Interviewer: The target is an SprT-like domain-containing protein from Pseudomonadota: MAKARKKLDRLRQLHAWMQSRYATPHPTTLRFVRQCADAHGYVEMYRRKLRITLVQTAPSYHLVMILIHEYAHCMAWGHHKVPKPDHGAEWSLAMGEIYRELYEGDGWRQSCEVKW

The starting binder is a nanobody, numbered sequentially along its chain: QVKLQESGGGLVQPGESLTLSCAVSVRDGLVLVMGWYRQAPGKQREMVASIFLGGITKYLDSVKGRFTVSRDNTKNTVKLQMNSLKPEDTAIYYCNAKIIEDSELEQYWGQGTQVTVSS

This is the structural model for those sequences.
């Protein structure tokens, strides 16, 4: 119970961080469901917002990867060649930007826990 | 609050192996990336190996094939297996963690462990 709520709160914090860093053409929202027949996550236009849905029973590391993946679709929204999101050039550039920040970016805060 | 505890450094001869280990203790944060940096005297700190929560790794070109990074997501530990060590690998090795806390991405460093490969 407490461990499961902590997992979801961490995913909400990751989503908020991405919202603060990476613009999307429409506002994004995040929700969790217990089960979905065909996927562990997806994004859809819902009430003029991009709603990201994650299947909360999936392992934490999978949900982190899926959330980043779906947020990249939100960043690339409107550049898809089909009615649903695809993995075109704009999605690939968005993914690269996020992962570059995670590995090499300068938006991090430094901690002084141990002297450098 | 966040603490990084390193172990495994030492003095070895060329061709030998070492395993570095680092445990990251964190109360509420999501540890996204863990890894190892090194700094030799007179040089800038450089990334040696990094591993994302989902298992994606990145390596410095000069260590590819010799070093392997791994992580245990349940214990928030990262290890660096260093094989075929060369004098050029001599440096202080620092554990690094990138953590989402309070909707901010923050970076933390260990105190460093010396690795010396005798010539």
């Amino acid at each position: 119970m407490a461990k499961a709520r902590k997992k979801l709160d961490r995913l909400r914090q990751l989503h908020a961080w991405m919202q603060s860093r990476y613009a999307t053409p429409h506002p994004t929202t995040l929700r969790f469901v217990r089960q979905c027949a065909d996927a562990h996550g997806y994004v859809e236009m819902y009430r003029r917002k991009l709603r990201i849905t994650l299947v909360q029973t999936a392992p934490s590391y999978h949900l982190v990867m899926i959330l980043i993946h779906e947020y990249a679709h939100c960043m690339a929204w409107g550049h898809h060649k089909v009615p649903k999101p695809d993995h075109g050039a704009e999605w690939s550039l968005a993914m690269g930007e996020i992962y570059r920040e995670l590995y090499e970016g300068d938006g991090w805060r430094q901690s002084c826990e141990v002297k450098w | 609050q966040v603490k990084l505890q390193e172990s495994g450094g030492g003095l070895v001869q060329p061709g030998e192996s070492l395993t570095l280990s680092c445990a990251v203790s964190v109360r509420d944060g999501l540890v996204l990336v863990m890894g190892w940096y090194r700094q030799a005297p007179g040089k800038q700190r450089e990334m040696v190996a990094s591993i994302f929560l989902g298992g994606i790794t990145k390596y410095l070109d000069s260590v590819k094939g010799r070093f392997t990074v791994s992580r245990d997501n349940t214990k928030n530990t990262v290890k660096l297996q260093m094989n075929s060590l060369k004098p050029e690998d001599t440096a202080i090795y620092y554990c690094n963690a990138k953590i989402i806390e309070d909707s901010e991405l923050e970076q933390y460093w260990g105190q460093g462990t010396q690795v010396t490969v005798s010539s």

How does it sit?

Designer: Every structure and binding outcome here is computed, not measured. The nanobody lies across a largely helical surface. CDR1 reaches the target's Lys6 and Arg10, CDR2 covers a hydrophobic patch including Tyr61, Val64, Met65, Leu102 and Tyr103, and CDR3 meets Gln13, Leu14 and Trp17.

Interviewer: Good or bad for binding: Leu32→Ser with Leu105→Ile?

Designer: Very bad, by the prediction. Leu32 in CDR1 grazes the target's Leu14, Val64 and Leu102, while Leu105 in CDR3 rests on its Trp17. The candidate has no reliable pose. Serine gives up hydrophobic bulk and isoleucine branches closer to the backbone, so either could be responsible.

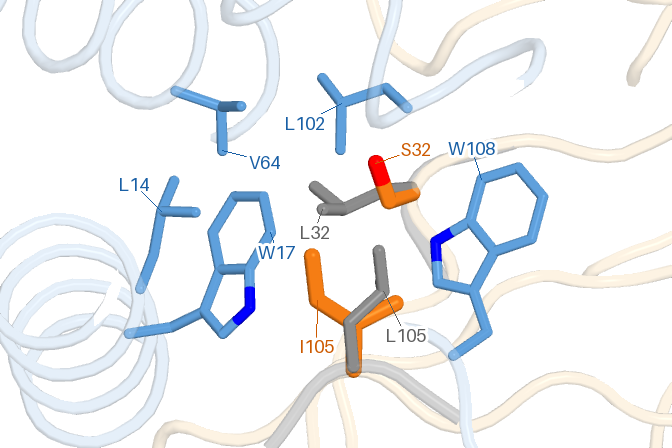
Leu32→Ser and Leu105→Ile, overlaid on the earlier pose near the target's Leu14, Trp17, Val64 and Leu102, with old side chains gray, new ones orange and target residues blue. The close-ups each come from a single predicted structure, whose polar contacts are dashed; the discussion ignores those that don't recur across predictions.

Interviewer: Would Leu53→Trp bind better or worse than the starting design?

Designer: It is predicted to bind far worse. Leu53 in CDR2 nestles against the target's Tyr61 and Val64, and with tryptophan no convincing complex emerges. The large indole ring probably doesn't fit there.

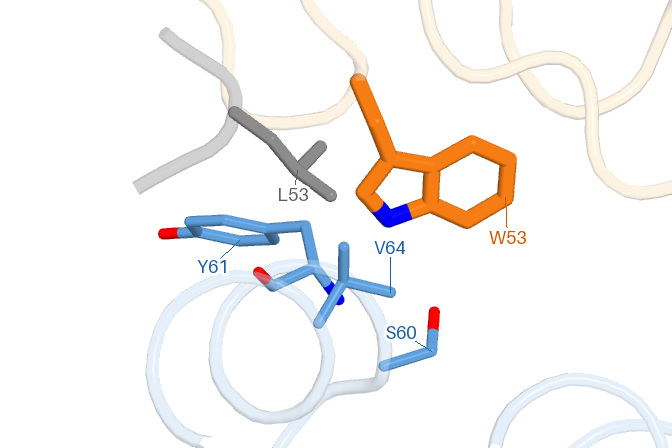
Leu53→Trp beside the target's Ser60, Tyr61 and Val64.

Interviewer: Tighter or looser after Thr57→Pro?

Designer: Tighter, as modelled, making this the current lead. Thr57 in CDR2 has no lasting contact, and proline only brushes the target's Tyr103. That hardly explains the gain, though proline may steady the backbone between Ile56 and Lys58, which both engage the target.

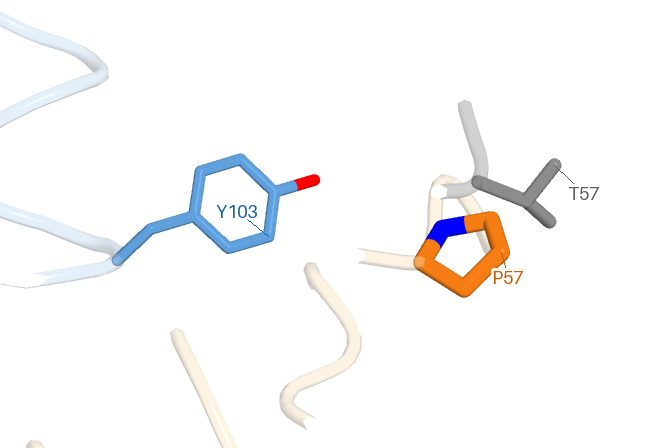
Thr57→Pro near the target's Tyr103.

Interviewer: Hypothetically, would Gln107→Asn make binding worse or better?

Designer: Neither, in the prediction, so we keep glutamine. This CDR3 residue goes from no consistent contact to lying against the target's Asp106, apparently adding little.

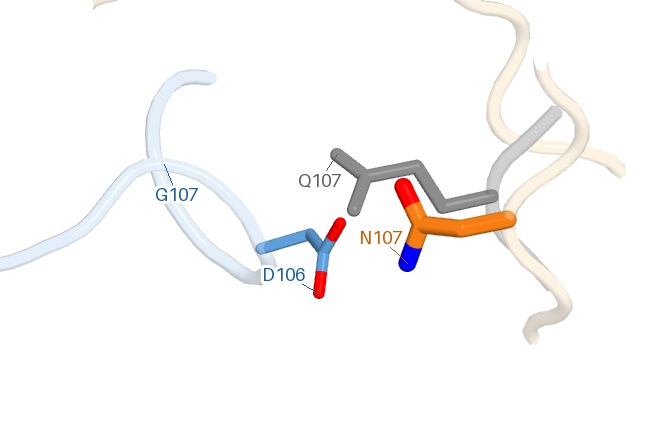
Gln107→Asn near the target's Asp106 and Gly107.

Interviewer: Rate Phe52→Trp with Ser103→Asp as positive, negative or null for affinity.

Designer: Strongly negative is the prediction. Phe52 in CDR2 sits among the target's Val64, Met65, Ile68, Tyr99, Leu102 and Tyr103, while the binder's Ser103 in CDR3 skims Gln13, Ala16 and Trp17. No dependable pose remains. Tryptophan may overfill the patch, or aspartate's charge may be unwelcome.

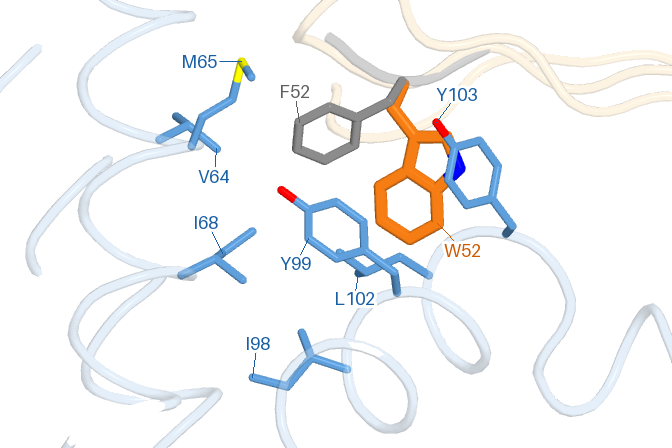
Phe52→Trp, overlaid on the earlier pose among the target's Val64, Met65, Tyr99, Leu102 and Tyr103.

Interviewer: Is Gly29→Gln good or bad for binding?

Designer: Neither, as computed, and glycine stays. Gly29 in CDR1 is in slight contact with the target's Arg10, and glutamine finds no regular partner. It presumably points into solvent.

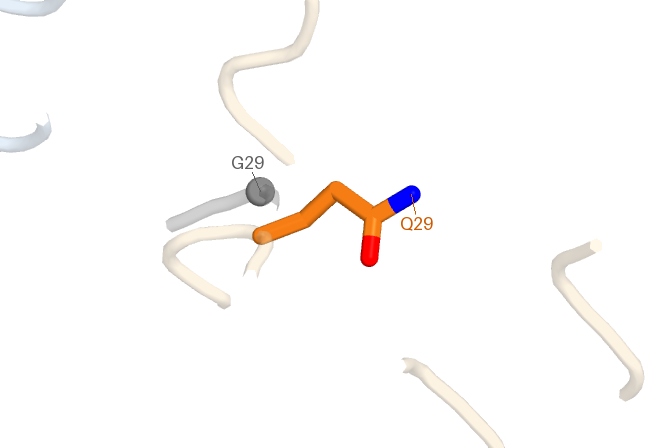
Gly29→Gln, with no target residue close enough to draw.

Interviewer: Would Phe52→Leu with Glu101→Lys bind better or worse than the current lead?

Designer: Better, the prediction says, and both are carried forward. Leu52 gives up the target's Val64 and Ile68 but holds Met65, Tyr99, Leu102 and Tyr103. Position 101 in CDR3 just grazes the target's Gln13 either way.

Elsewhere, the binder's Leu32 now packs against the target's Leu102, Lys98 hydrogen-bonds to that leucine's backbone, and the binder's Ser103 gains a backbone hydrogen bond with Gln13. Its Asp28 loses one with Arg10. A smaller residue at 52 may let the loops settle closer, but this pair alone can't assign credit.

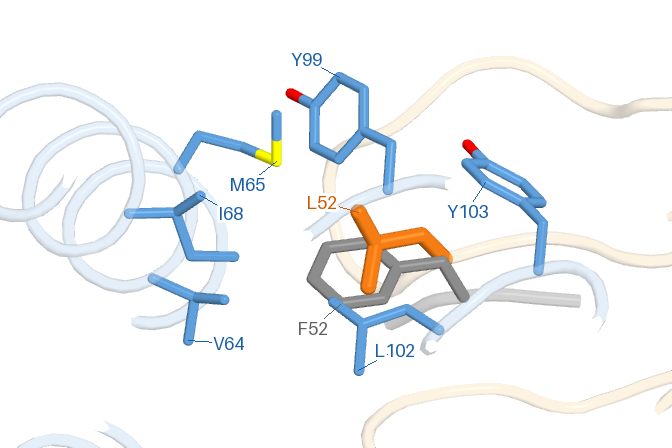
Phe52→Leu among the target's Val64, Met65, Ile68, Tyr99, Leu102 and Tyr103.

Interviewer: Tighter or looser with Ile100→Val and Leu105→Pro?

Designer: Much looser, by the prediction. Ile100 in CDR3 lies against the target's Gln13, Leu14 and Trp17, and Leu105 shares that tryptophan. The candidate yields no trustworthy pose. Both substitutions trim hydrophobic surface around one aromatic ring, and proline may also distort the loop.

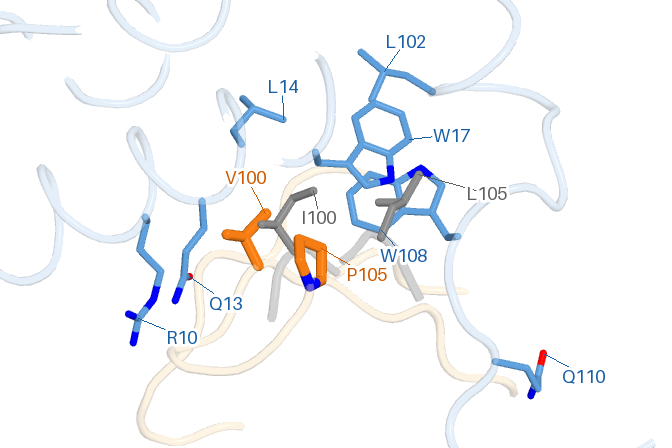
Ile100→Val and Leu105→Pro near the target's Gln13, Leu14 and Trp17.

Interviewer: Would Val33→Asn with Leu53→Pro make binding worse or better?

Designer: Better, as modelled, and this becomes the current lead. Asn33 in CDR1 keeps valine's contact with the target's Leu102. Leu53 is by now packing only on the target's Tyr61, whereas proline reaches Val64 and Met65 too. The binder's Arg27 gains a backbone hydrogen bond with Arg10, Leu30 meets Val64, and Ser50 meets Tyr103. A compact ring plausibly suits the spot where tryptophan fares badly, although asparagine may contribute.

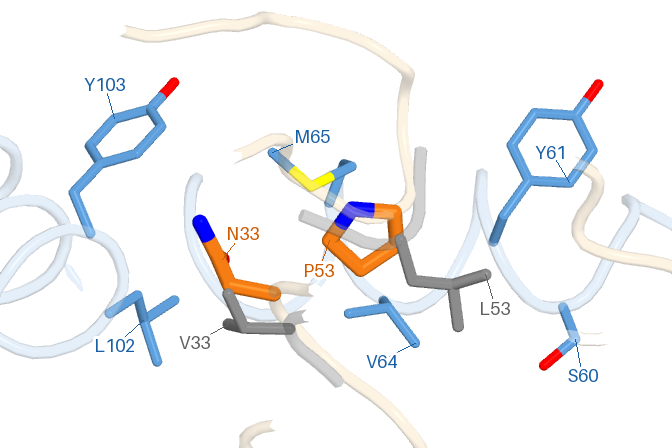
Val33→Asn and Leu53→Pro near the target's Tyr61, Val64, Met65 and Leu102.

Interviewer: On this background, is Gln107→Asn positive, negative or null?

Designer: Most likely null for predicted affinity, so it isn't kept. A glancing contact with the target's Gly107 becomes one with its Gln110. The position seems peripheral.

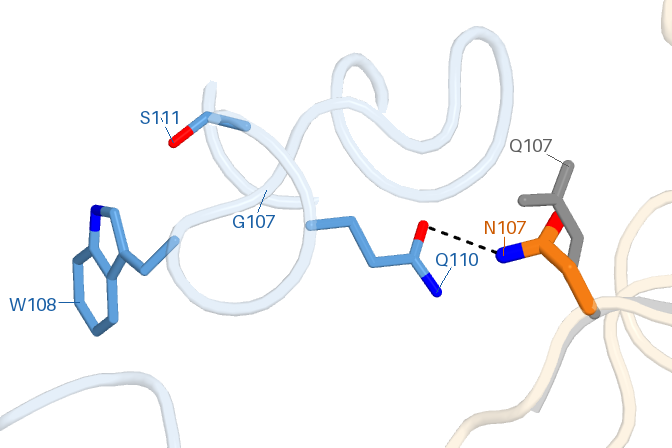
Gln107→Asn near the target's Gly107 and Gln110.

Interviewer: Good or bad: Lys101→Glu together with Gln107→Asn?

Designer: Neither, in the prediction, and the current lead stands. Glu101 brushes the target's Gln13 as lysine does, Asn107 leans on its Asp106, and the binder's Asp28 regains its backbone hydrogen bond with Arg10. Since Asn107 alone changes little, reversing the charge at 101 seems harmless. That points to Leu52 as the source of the earlier gain.

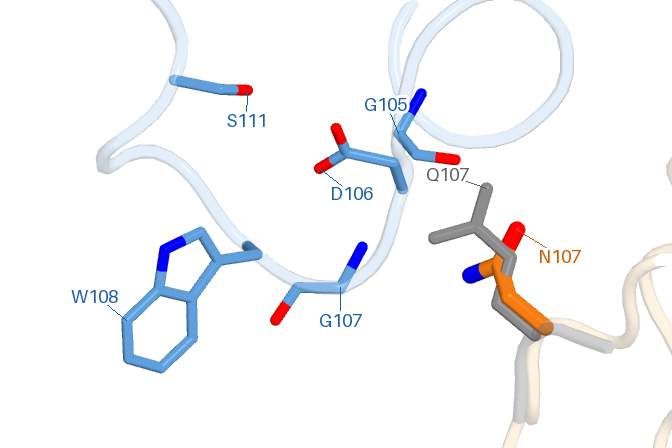
Gln107→Asn near the target's Asp106 and Gly107.

Interviewer: Would Lys101→Glu with Glu104→Gln bind better or worse than the current lead?

Designer: About the same, as computed, so neither is adopted. These CDR3 positions keep their faint contacts, 101 with the target's Gln13 and 104 with its Trp17. The binder's Asp28 again recovers its bond with Arg10, while Leu32 slips off the target's Leu102. Neither charge appears essential.

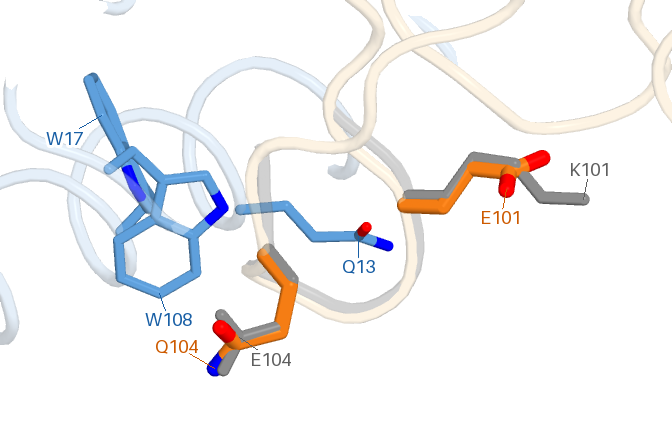
Lys101→Glu and Glu104→Gln near the target's Gln13 and Trp17.

Interviewer: Tighter or looser after Gly54→Val and Leu105→Lys?

Designer: Far looser is the prediction. Gly54 in CDR2 sits lightly by the target's Tyr61 and Met65, and Leu105 covers its Trp17. No credible pose is found. Valine may crowd the turn, or lysine may be a poor cover for the indole. All three replacements of Leu105 fare badly, but each comes with a second substitution.

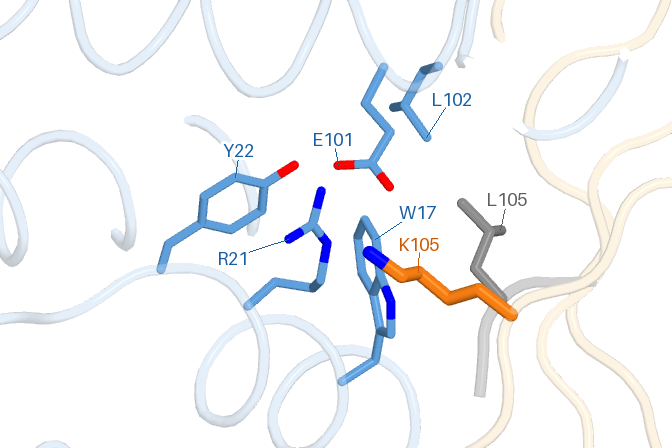
Leu105→Lys, overlaid on the earlier pose near the target's Trp17, Arg21 and Tyr22.

Interviewer: Hypothetically, would Ile100→Leu with Ser103→Pro make binding worse or better?

Designer: Much worse, as modelled. Leu100 retains the target's Gln13, Leu14 and Trp17. Pro103, though, loses serine's backbone hydrogen bond with Gln13 and merely grazes Trp17. The binder's Asp102 loses its own bond with Gln13, and Arg27 its bond with Arg10. Proline has no backbone NH and restricts the loop, so it is the likelier cause, but leucine's different shape could matter.

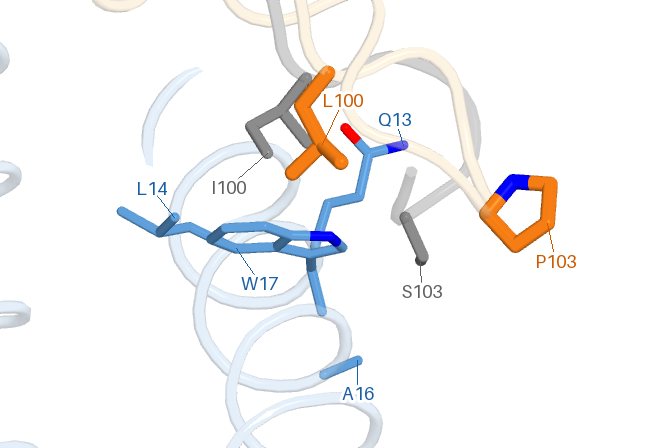
Ile100→Leu and Ser103→Pro beside the target's Gln13, Leu14, Ala16 and Trp17.

Interviewer: Rate Leu30→Ile with Lys98→Val for affinity.

Designer: Strongly negative, by the prediction. The pose shifts. In CDR1, Ile30 keeps the target's Arg10 and Val64 but trades Leu14 for Leu11 and Ser60. In CDR3, Val98 moves to the target's Trp108, giving up lysine's packing and hydrogen bond with Leu102; valine's side chain cannot make such a bond.

The binder's Ile100 also leaves Trp17, and its Arg27 and Asp102 lose their backbone hydrogen bonds. New contacts from its Asp28 to Lys6 and Arg10, and from Leu32 to Val64, apparently don't compensate. Either substitution could drive the shift.

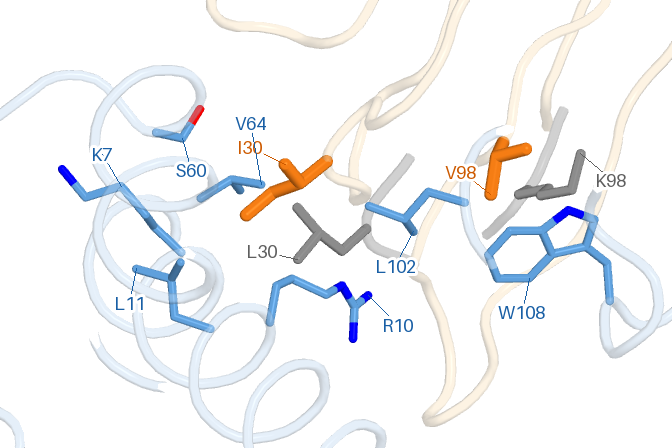
Leu30→Ile and Lys98→Val near the target's Arg10, Leu11, Val64, Leu102 and Trp108.

Interviewer: Good or bad for binding: Leu32→Ile with Pro57→Thr?

Designer: Very bad, as computed. Ile32 adds the target's Leu14 and Val64 to its Leu102 contact, but the binder's Asn33 loses that leucine. Thr57 brushes the target's Tyr103 just as proline does. The contacts don't explain so large a drop. Undoing the helpful proline may contribute, as may isoleucine's branching.

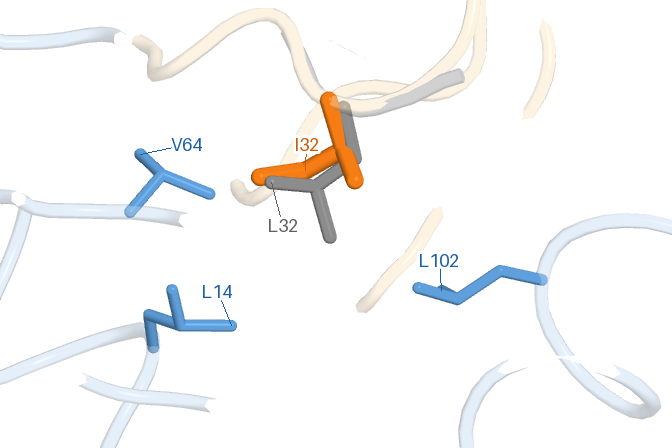
Leu32→Ile beside the target's Leu14, Val64 and Leu102.

Interviewer: Which design comes out best overall?

Designer: The one carrying Val33→Asn, Phe52→Leu, Leu53→Pro, Thr57→Pro and Glu101→Lys. It is predicted to bind far better than the start, with a confidently modelled interface.

Its sequence is: QVKLQESGGGLVQPGESLTLSCAVSVRDGLVLNMGWYRQAPGKQREMVASILPGGIPKYLDSVKGRFTVSRDNTKNTVKLQMNSLKPEDTAIYYCNAKIIKDSELEQYWGQGTQVTVSS

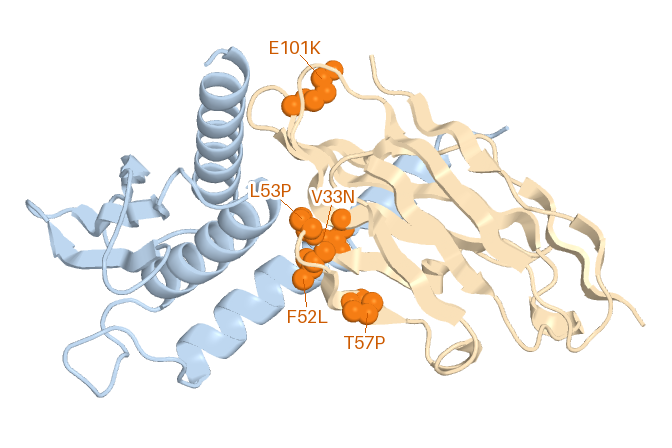
The whole final complex, with the target pale blue, the binder pale orange and side chains that differ from the start as orange spheres.

Interviewer: What does this target want from a binder?

Designer: The predictions favor compact hydrophobic residues in CDR2: Leu52 against the target's Met65, Tyr99, Leu102 and Tyr103, and Pro53 against its Tyr61, Val64 and Met65, with Pro57 perhaps steadying the backbone. They favor keeping aliphatic Leu30 and Leu32 in CDR1, and Ile100 and Leu105 over the target's Trp17, though those four are only changed in paired substitutions.

Polar contacts surround this core. The binder's Lys98 bonds to the backbone of the target's Leu102, and its Arg27, Ile56, Asp102 and Ser103 make backbone hydrogen bonds. Salt bridges join its Asp28 to the target's Arg10 and its Lys58 to the target's Glu104. Binder positions 29, 101, 104 and 107 tolerate the polar changes tried.

The predictions argue against tryptophan at 53 and, less certainly, tryptophan at 52, proline at 103 and disturbing the cover over the target's Trp17. They appear to reward close fit more than size.